Client: The site on my target, a CoA-binding domain-containing protein, features a loop arginine that meets a leucine and two aspartates of my 94-residue minibinder.

The target is: MDDIRDISDDEARVAELVRSARRIAVLGIKTEAQSDQPAFYVASYLQGAGVEVIPVPVYYPDVKTILGQQVYRRVADVPGPIDIVDVFRRGQDVAGHLDDLLAARPRAVWLQSGIRNDQVAERLVEAGILVVQDRCLMVEHRRHAGRG

The starting binder is: SEEEERRKLEALKRFFEETKREMAKLAEEGKKNGEPELVFETVREVIENARELVESLSKEQRFKDLLIEFEQHMSLILDGEDEEKYEKRKRKKR

Modelled complex:
Amino acid sequence: MDDIRDISDDEARVAELVRSARRIAVLGIKTEAQSDQPAFYVASYLQGAGVEVIPVPVYYPDVKTILGQQVYRRVADVPGPIDIVDVFRRGQDVAGHLDDLLAARPRAVWLQSGIRNDQVAERLVEAGILVVQDRCLMVEHRRHAGRG
Amino acid sequence: SEEEERRKLEALKRFFEETKREMAKLAEEGKKNGEPELVFETVREVIENARELVESLSKEQRFKDLLIEFEQHMSLILDGEDEEKYEKRKRKKR
Repeated sequence: MDDIRDISDDEARVAELVRSARRIAVLGIKTEAQSDQPAFYVASYLQGAGVEVIPVPVYYPDVKTILGQQVYRRVADVPGPIDIVDVFRRGQDVAGHLDDLLAARPRAVWLQSGIRNDQVAERLVEAGILVVQDRCLMVEHRRHAGRG
Repeated sequence: SEEEERRKLEALKRFFEETKREMAKLAEEGKKNGEPELVFETVREVIENARELVESLSKEQRFKDLLIEFEQHMSLILDGEDEEKYEKRKRKKR
């Protein structure tokens, strides 16, 4: 059996990734001004659950911190290892981040609910990066890592 | 009862799937017609209505989880570049 790194349908591997992830970069994060939107409140949830959240917004050029953390403009600029790059970008827009994702070499790239791009996923898998598509990290984290 | 909660959950899933399809059509037509402001207002209203609906149906987490996933689909229409342009236009219209 080949080593399949798109683990979207592999519940055991998704659970293990979620339980072990400590540092998560959130690509496409929104700000406190959009606190009622998933691209903010999922990151807020993760931070409240003990995850080190590294904000990587695509917009808001004047914003220097989100959730009290220093903003980085590119995933490749994030210092140190990244367990998951949590992606809030439309599927057609994910390709523009591929070079940064490959350069950052995260353990995994996670495309949130409603986001799928099989061509980008294939490129990440070929580079040895785990991929999860079209799943909600907040729901999975609550299920697997936030156990009472 | 669990059977009643399961029926509510399935009905909610169908409603969200239909709503996602309707909003995708609206977003496409709004871009073609140059009316992105109306689309954004409608998406926000749909999200608020969905929140109220879920609150009235059940307090169970599986209903809230379905809402969160629905909100993720809806918020892709509100992607930050388009949202920032929309907010600038609202401020200039006062």

Consultant: That arginine is the target's R90. Your binder's third helix runs past it, across target P38 and the S113 loop, to the helix bearing V139 and R142. Every structure and binding effect here comes from computation, not measurement. Each trial changes the reference, the best binder so far.

Client: True or false: S to G at position 75 weakens predicted binding.

Consultant: False; it is roughly equal, so the reference stays. Binder S75, in the third helix, rests against target P38, while glycine only grazes target K30. That small patch of packing seems dispensable.

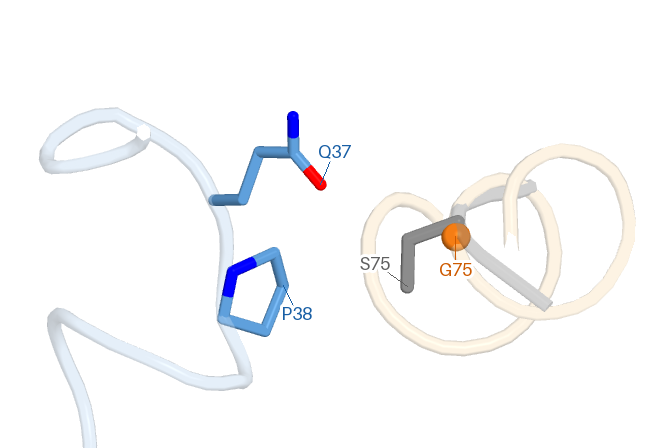
S to G at position 75 near target Q37 and P38, with the old side chain gray, the new orange and target residues blue. Throughout, dashed lines are the polar contacts of just the one model drawn; the discussion ignores those that don't recur across predictions.

Client: Would D to E at position 79 tighten or loosen the modelled grip?

Consultant: Neither, likely, and the reference stands. Binder D79, further along that helix, forms salt bridges with target R89 and R90 and a hydrogen bond with Y59. Glutamate keeps the R89 bridge and packs against R90, but gives up the other two bonds.

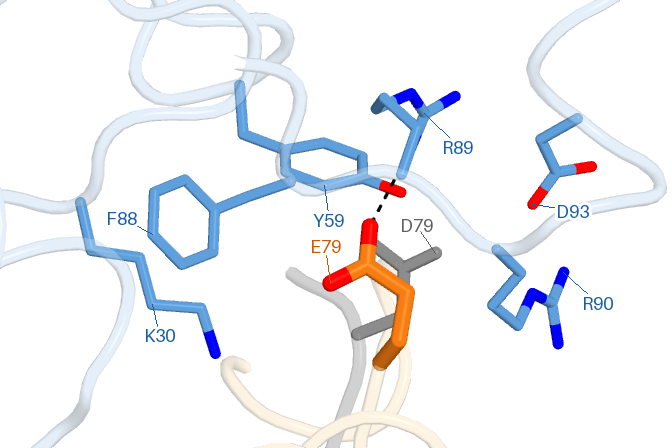
D to E at position 79, with target Y59, R89 and R90.

Client: Tell me plainly whether D to A at position 65, with D to N at position 79, helps or harms.

Consultant: It harms predicted binding greatly. Binder A65, early in the third helix, still touches target V139 but cannot pair with R142. Binder N79 merely leans on target R90. Removing two acids that face arginines probably explains it, though their shares are inseparable.

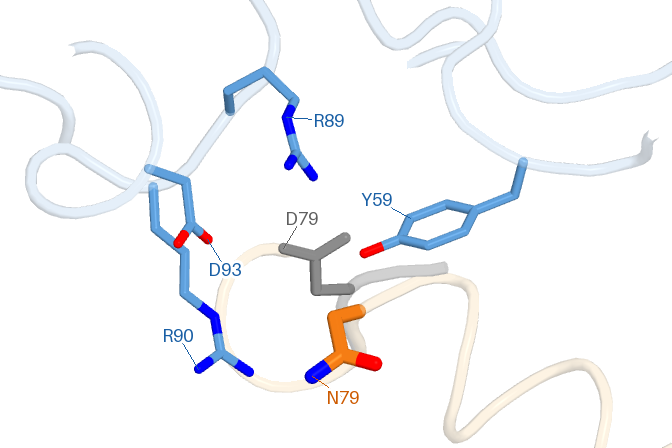
D to N at position 79, with target Y59, R89 and R90.

Client: How does R to L at position 44, with H to Y at position 73, fare?

Consultant: Worse, by prediction. Binder R44, in the second helix, brushed target Q37, and leucine makes no lasting contact. Binder H73 packed against target S113 and G114, which tyrosine hardly reaches. The larger ring may fit that loop poorly, but either change could be responsible.

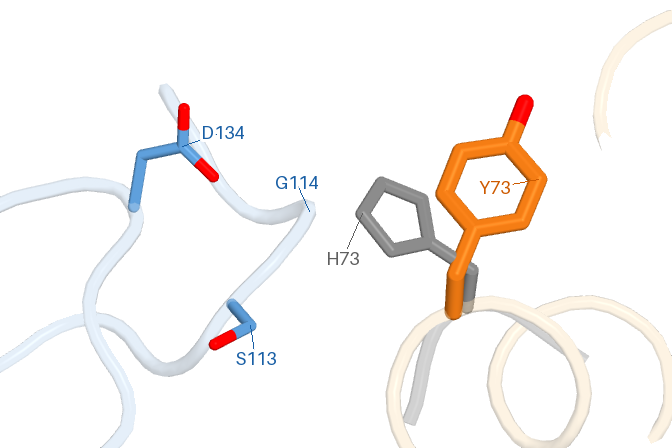
H to Y at position 73, with target S113, G114 and D134.

Client: How would binding shift with I to V at position 68?

Consultant: It would probably not shift, so we keep the reference. This third-helix residue trades packing on target M138 for packing on Y41, suggesting that either hydrophobic side chain finds a partner.

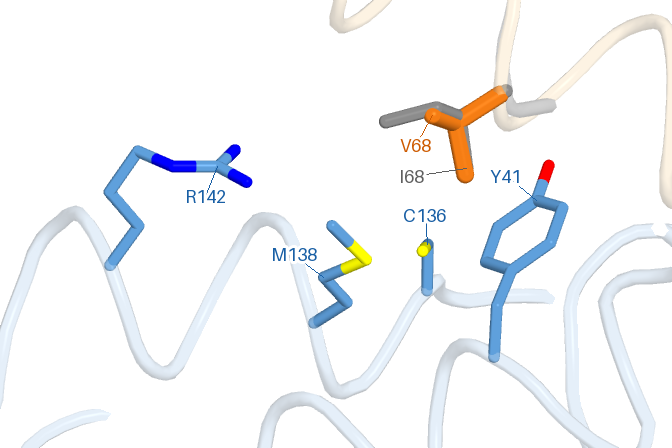
I to V at position 68, with target Y41 and M138.

Client: True or false: E to R at position 22, with Q to N at position 72, weakens predicted binding.

Consultant: False; it strengthens, and both changes enter the reference. Binder position 22, in the first helix, has no stable target contact either way. Binder Q72, central in the third helix, hydrogen-bonded to target S113. The shorter asparagine bonds to Q112 instead, still packing on P38 and S113. Binder E69 now bonds to target S113 and binder I68 reaches V139, although binder D79 loses its bridge to R90. The rearrangement may explain the gain, but neither change is tested alone.

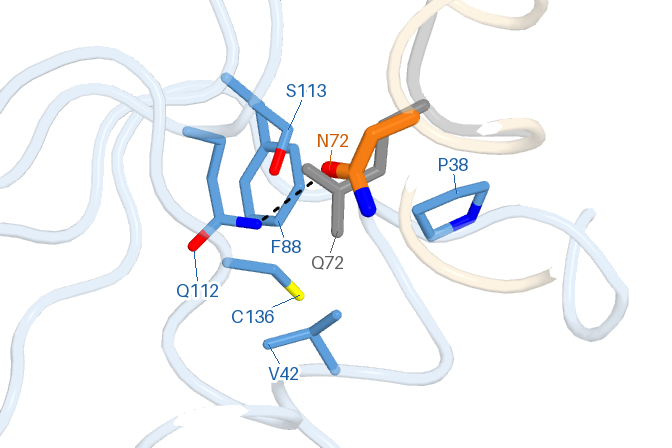
Q to N at position 72, with target P38, Q112 and S113.

Client: On this reference, would D to E at position 79 tighten or loosen the grip?

Consultant: Tighten it, the predictions say, and E79 is carried forward. Here the aspartate bridges only to target R89. Glutamate bridges to both R89 and R90 and hydrogen-bonds to Y59 and the R90 backbone, while binder D82 gains a bond to target Y60. This change was neutral earlier, so its extra reach apparently pays only in the new setting.

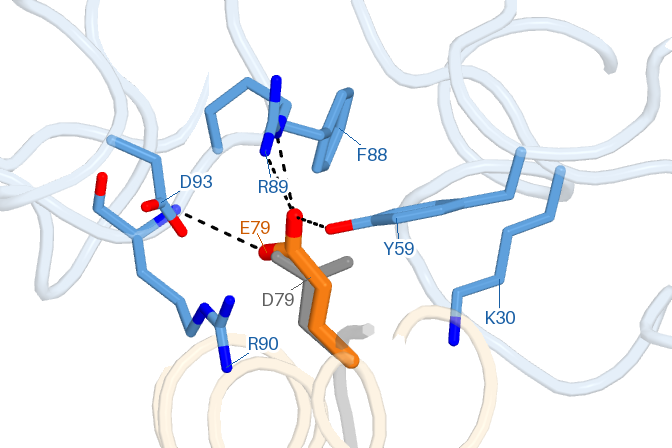
D to E at position 79, with target Y59, R89, R90 and D93.

Client: Does N to T at position 72 help or harm?

Consultant: It harms predicted binding severely. Threonine packs on target P38 and F88 but lacks the hydrogen bond to Q112. The binder shifts, and its D65 loses the salt bridge to target R142. The asparagine's amide may help hold the whole helix in place.

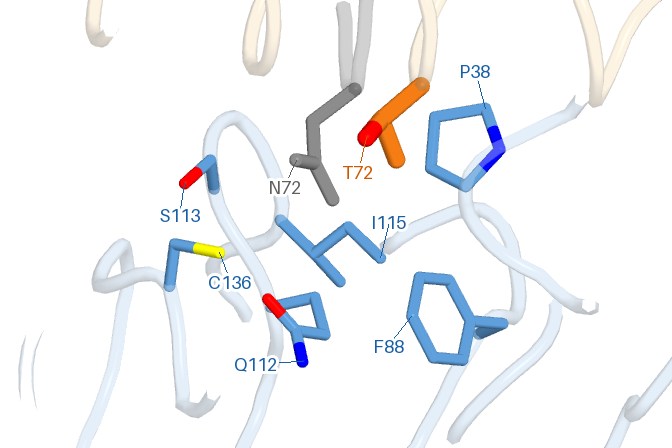
N to T at position 72, with target P38, F88 and Q112.

Client: How does L to R at position 76, with E to S at position 83, fare?

Consultant: It is predicted to fare worse. Both sit in the third helix. Binder L76 packed on target R90, G114 and I115; arginine bonds to the S113 backbone but leaves R90. Serine loses binder E83's contact with target Y59 and its bridge to R90, and binder E79 loses its R90 bridge too. Adding positive charge and removing negative charge near an arginine plausibly hurts, though neither change is isolated.

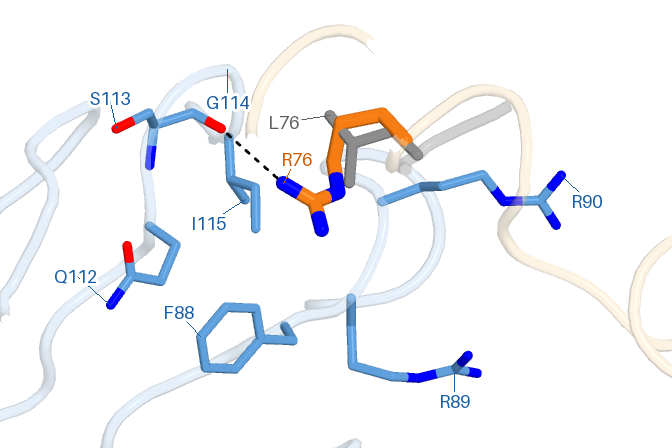
L to R at position 76, with target R90, S113, G114 and I115.

Client: How would binding shift with E to Y at position 79?

Consultant: It would likely weaken. Tyrosine packs widely, against target K30, A39, F88, R89 and R90, but forms no salt bridges. Broad contact seems a poor substitute for a well-placed charge.

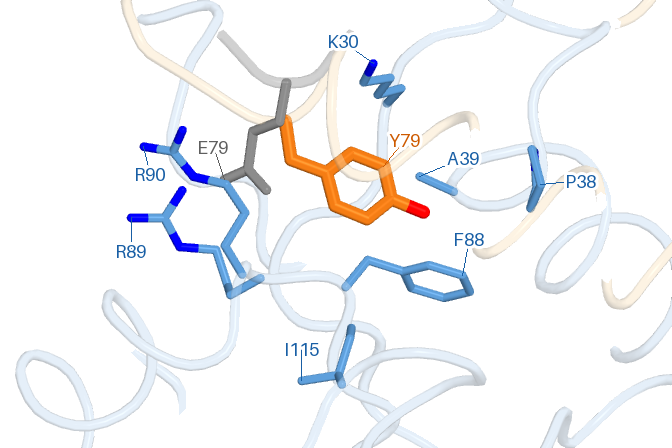
E to Y at position 79, with target K30, F88, R89 and R90.

Client: True or false: R to N at position 51 weakens predicted binding.

Consultant: True. From the second helix, binder R51 forms a salt bridge with target D36 and a hydrogen bond to its backbone. Asparagine, short and neutral, does neither. Binder R44 picks up a bridge to D36, apparently without making up the loss.

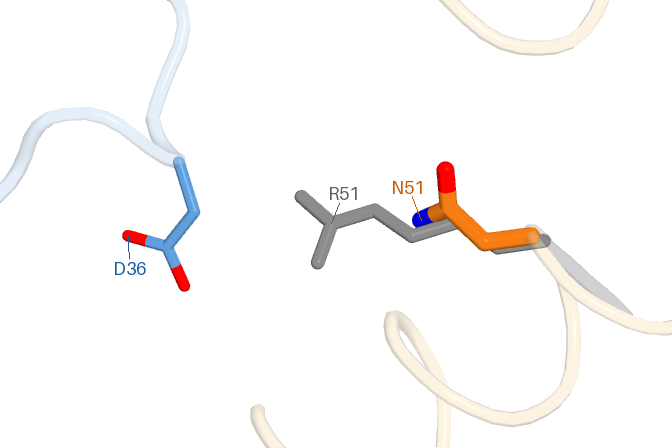
R to N at position 51, with target D36.

Client: Would R to A at position 89 of the binder tighten or loosen the grip?

Consultant: Loosen it, in the model. The binder's own R89, late in the third helix, lies against target P61 and pairs with D62. Alanine loses both contacts, and binder E79 also loses hold of target Y59. The long basic side chain may steady this end.

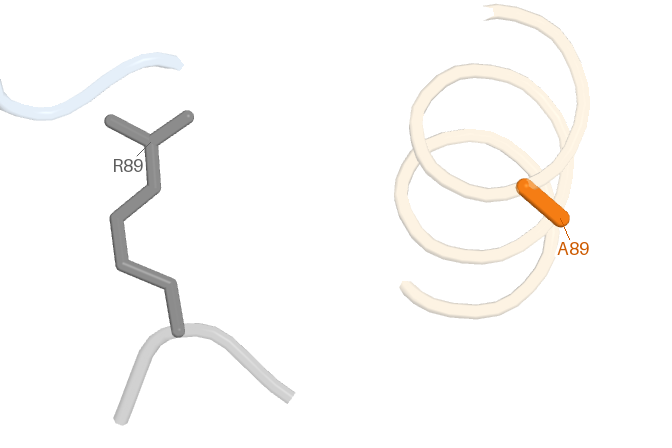
R to A at position 89, with the old binder laid onto the new pose and no target residue near enough to draw.

Client: Plainly, does R to K at position 89 help or harm?

Consultant: Neither, really, as predicted, so the reference keeps arginine. Lysine only skims target D62, yet avoids alanine's penalty. Perhaps a nearby positive charge suffices without a firm salt bridge; the contacts don't settle it.

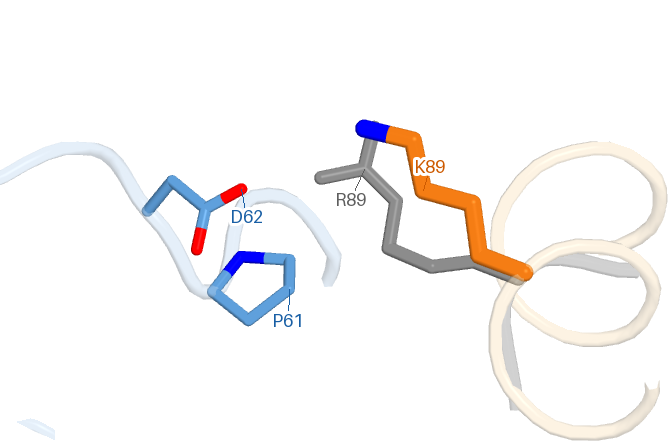
R to K at position 89, with target P61 and D62.

Client: How does E to G at position 79 compare with the reference?

Consultant: Its computed binding is worse. Glycine scarcely meets target K30 and R90, and glutamate's bridges and hydrogen bonds vanish. Binder D82 also parts from target K30, Y59 and Y60, so E79 may support its neighbor's contacts.

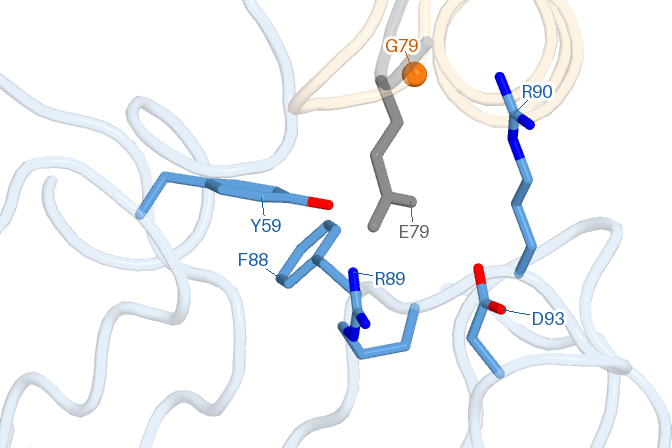
E to G at position 79, with target Y59, R89 and R90.

Client: How would binding shift with R to Q at position 51 and E to H at position 79?

Consultant: It would likely weaken a great deal. Binder Q51 loses target D36. Binder H79 retains a hydrogen bond to target Y59 and packing on R90, but neither salt bridge. Charge pairs break at two separate sites, and the costs may add up.

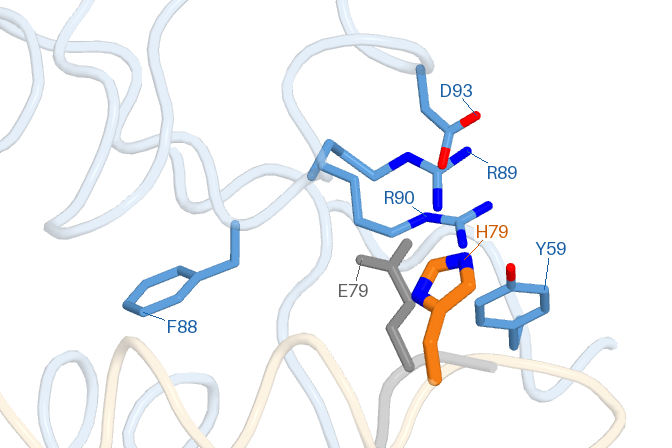
E to H at position 79, with target Y59, R89 and R90.

Client: True or false: D to Q at position 65 weakens predicted binding.

Consultant: True, and by a wide margin. Glutamine still packs on target V139, but swaps the R142 salt bridge for a hydrogen bond to R143. The binder repositions, and its E69 loses the bond to target S113. Since this change stands alone, it points to D65 as an anchor.

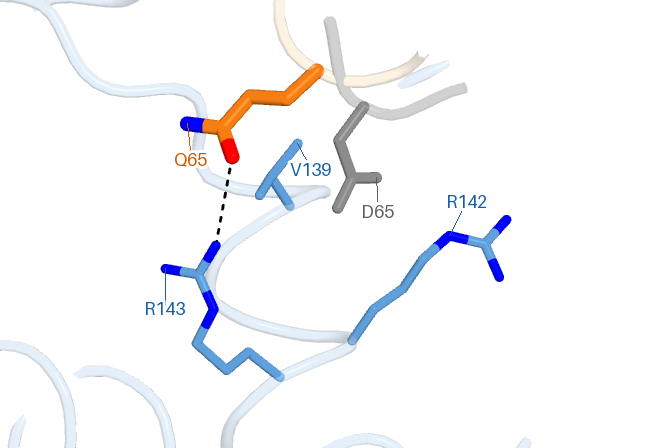
D to Q at position 65, with target V139, R142 and R143.

Client: Would E to Y at position 69 tighten or loosen the grip?

Consultant: It is expected to loosen it. One helical turn from D65, binder E69 hydrogen-bonds to target S113. Tyrosine packs on C136 and V139 instead, and binder E79 loses its contacts with target Y59. The polar link seems worth more than the added bulk.

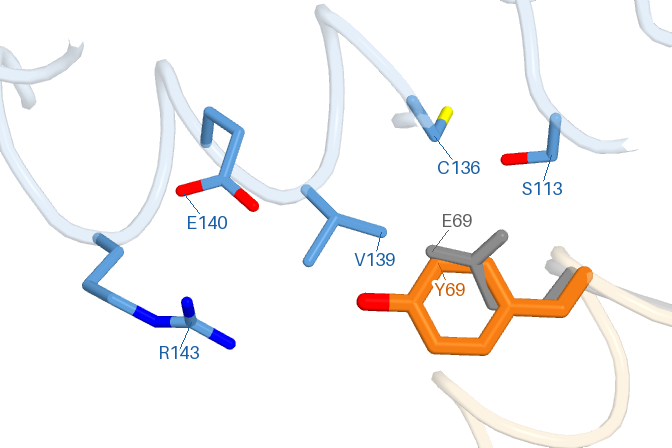
E to Y at position 69, with target S113, C136 and V139.

Client: Does L to I at position 76 help or harm?

Consultant: It harms modelled binding. Isoleucine keeps leucine's partners, target R90, G114 and I115, and adds R89, so its own contacts don't explain the drop. Branching nearer the backbone may nudge its neighbors: binder E71 leaves target P38, and binder D82 loses its bridge to K30.

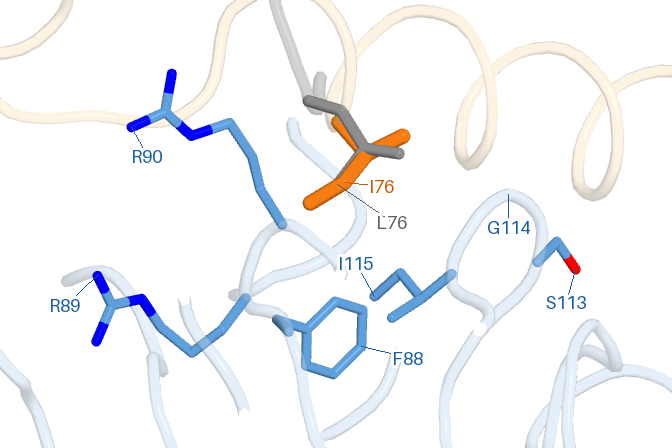
L to I at position 76, with target R89, R90, G114 and I115.

Client: Which design comes out best, and what does this target want?

Consultant: The best carries E to R at position 22, Q to N at position 72 and D to E at position 79. It is predicted to bind far better than the start, with a confidently modelled interface.

Its sequence is: SEEEERRKLEALKRFFEETKRRMAKLAEEGKKNGEPELVFETVREVIENARELVESLSKEQRFKDLLIEFENHMSLILEGEDEEKYEKRKRKKR

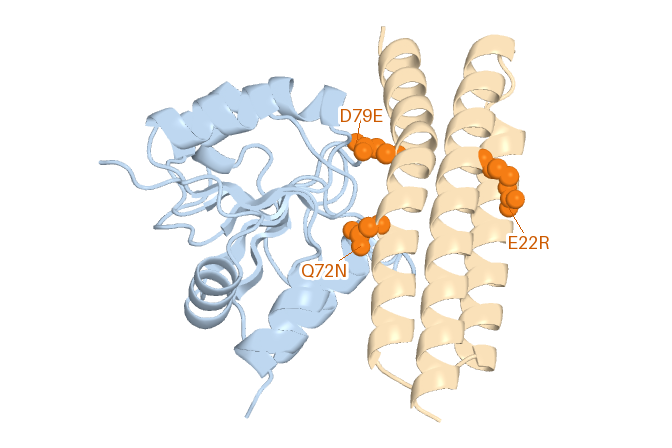
The final complex, with the target pale blue, the binder pale orange and side chains that differ from the start as orange spheres.

Consultant: The predictions favor a helix with acids facing the target's arginines: binder D65 at R142, and binder E79 at R89 and R90. Between them, they favor binder E69 and N72 hydrogen-bonding to target S113 and Q112, and leucine at 76 against target G114 and I115. On the flanks, they favor binder R51 opposite target D36, and arginine or lysine at binder position 89 near target D62.

Binder positions 68 and 75 tolerated smaller residues in the starting design. Avoid neutralizing the anchoring charges, trading E69 or E79 for an aromatic ring, or placing threonine at 72 or isoleucine at 76. Here the predictions reward matched charge and reach over extra packing.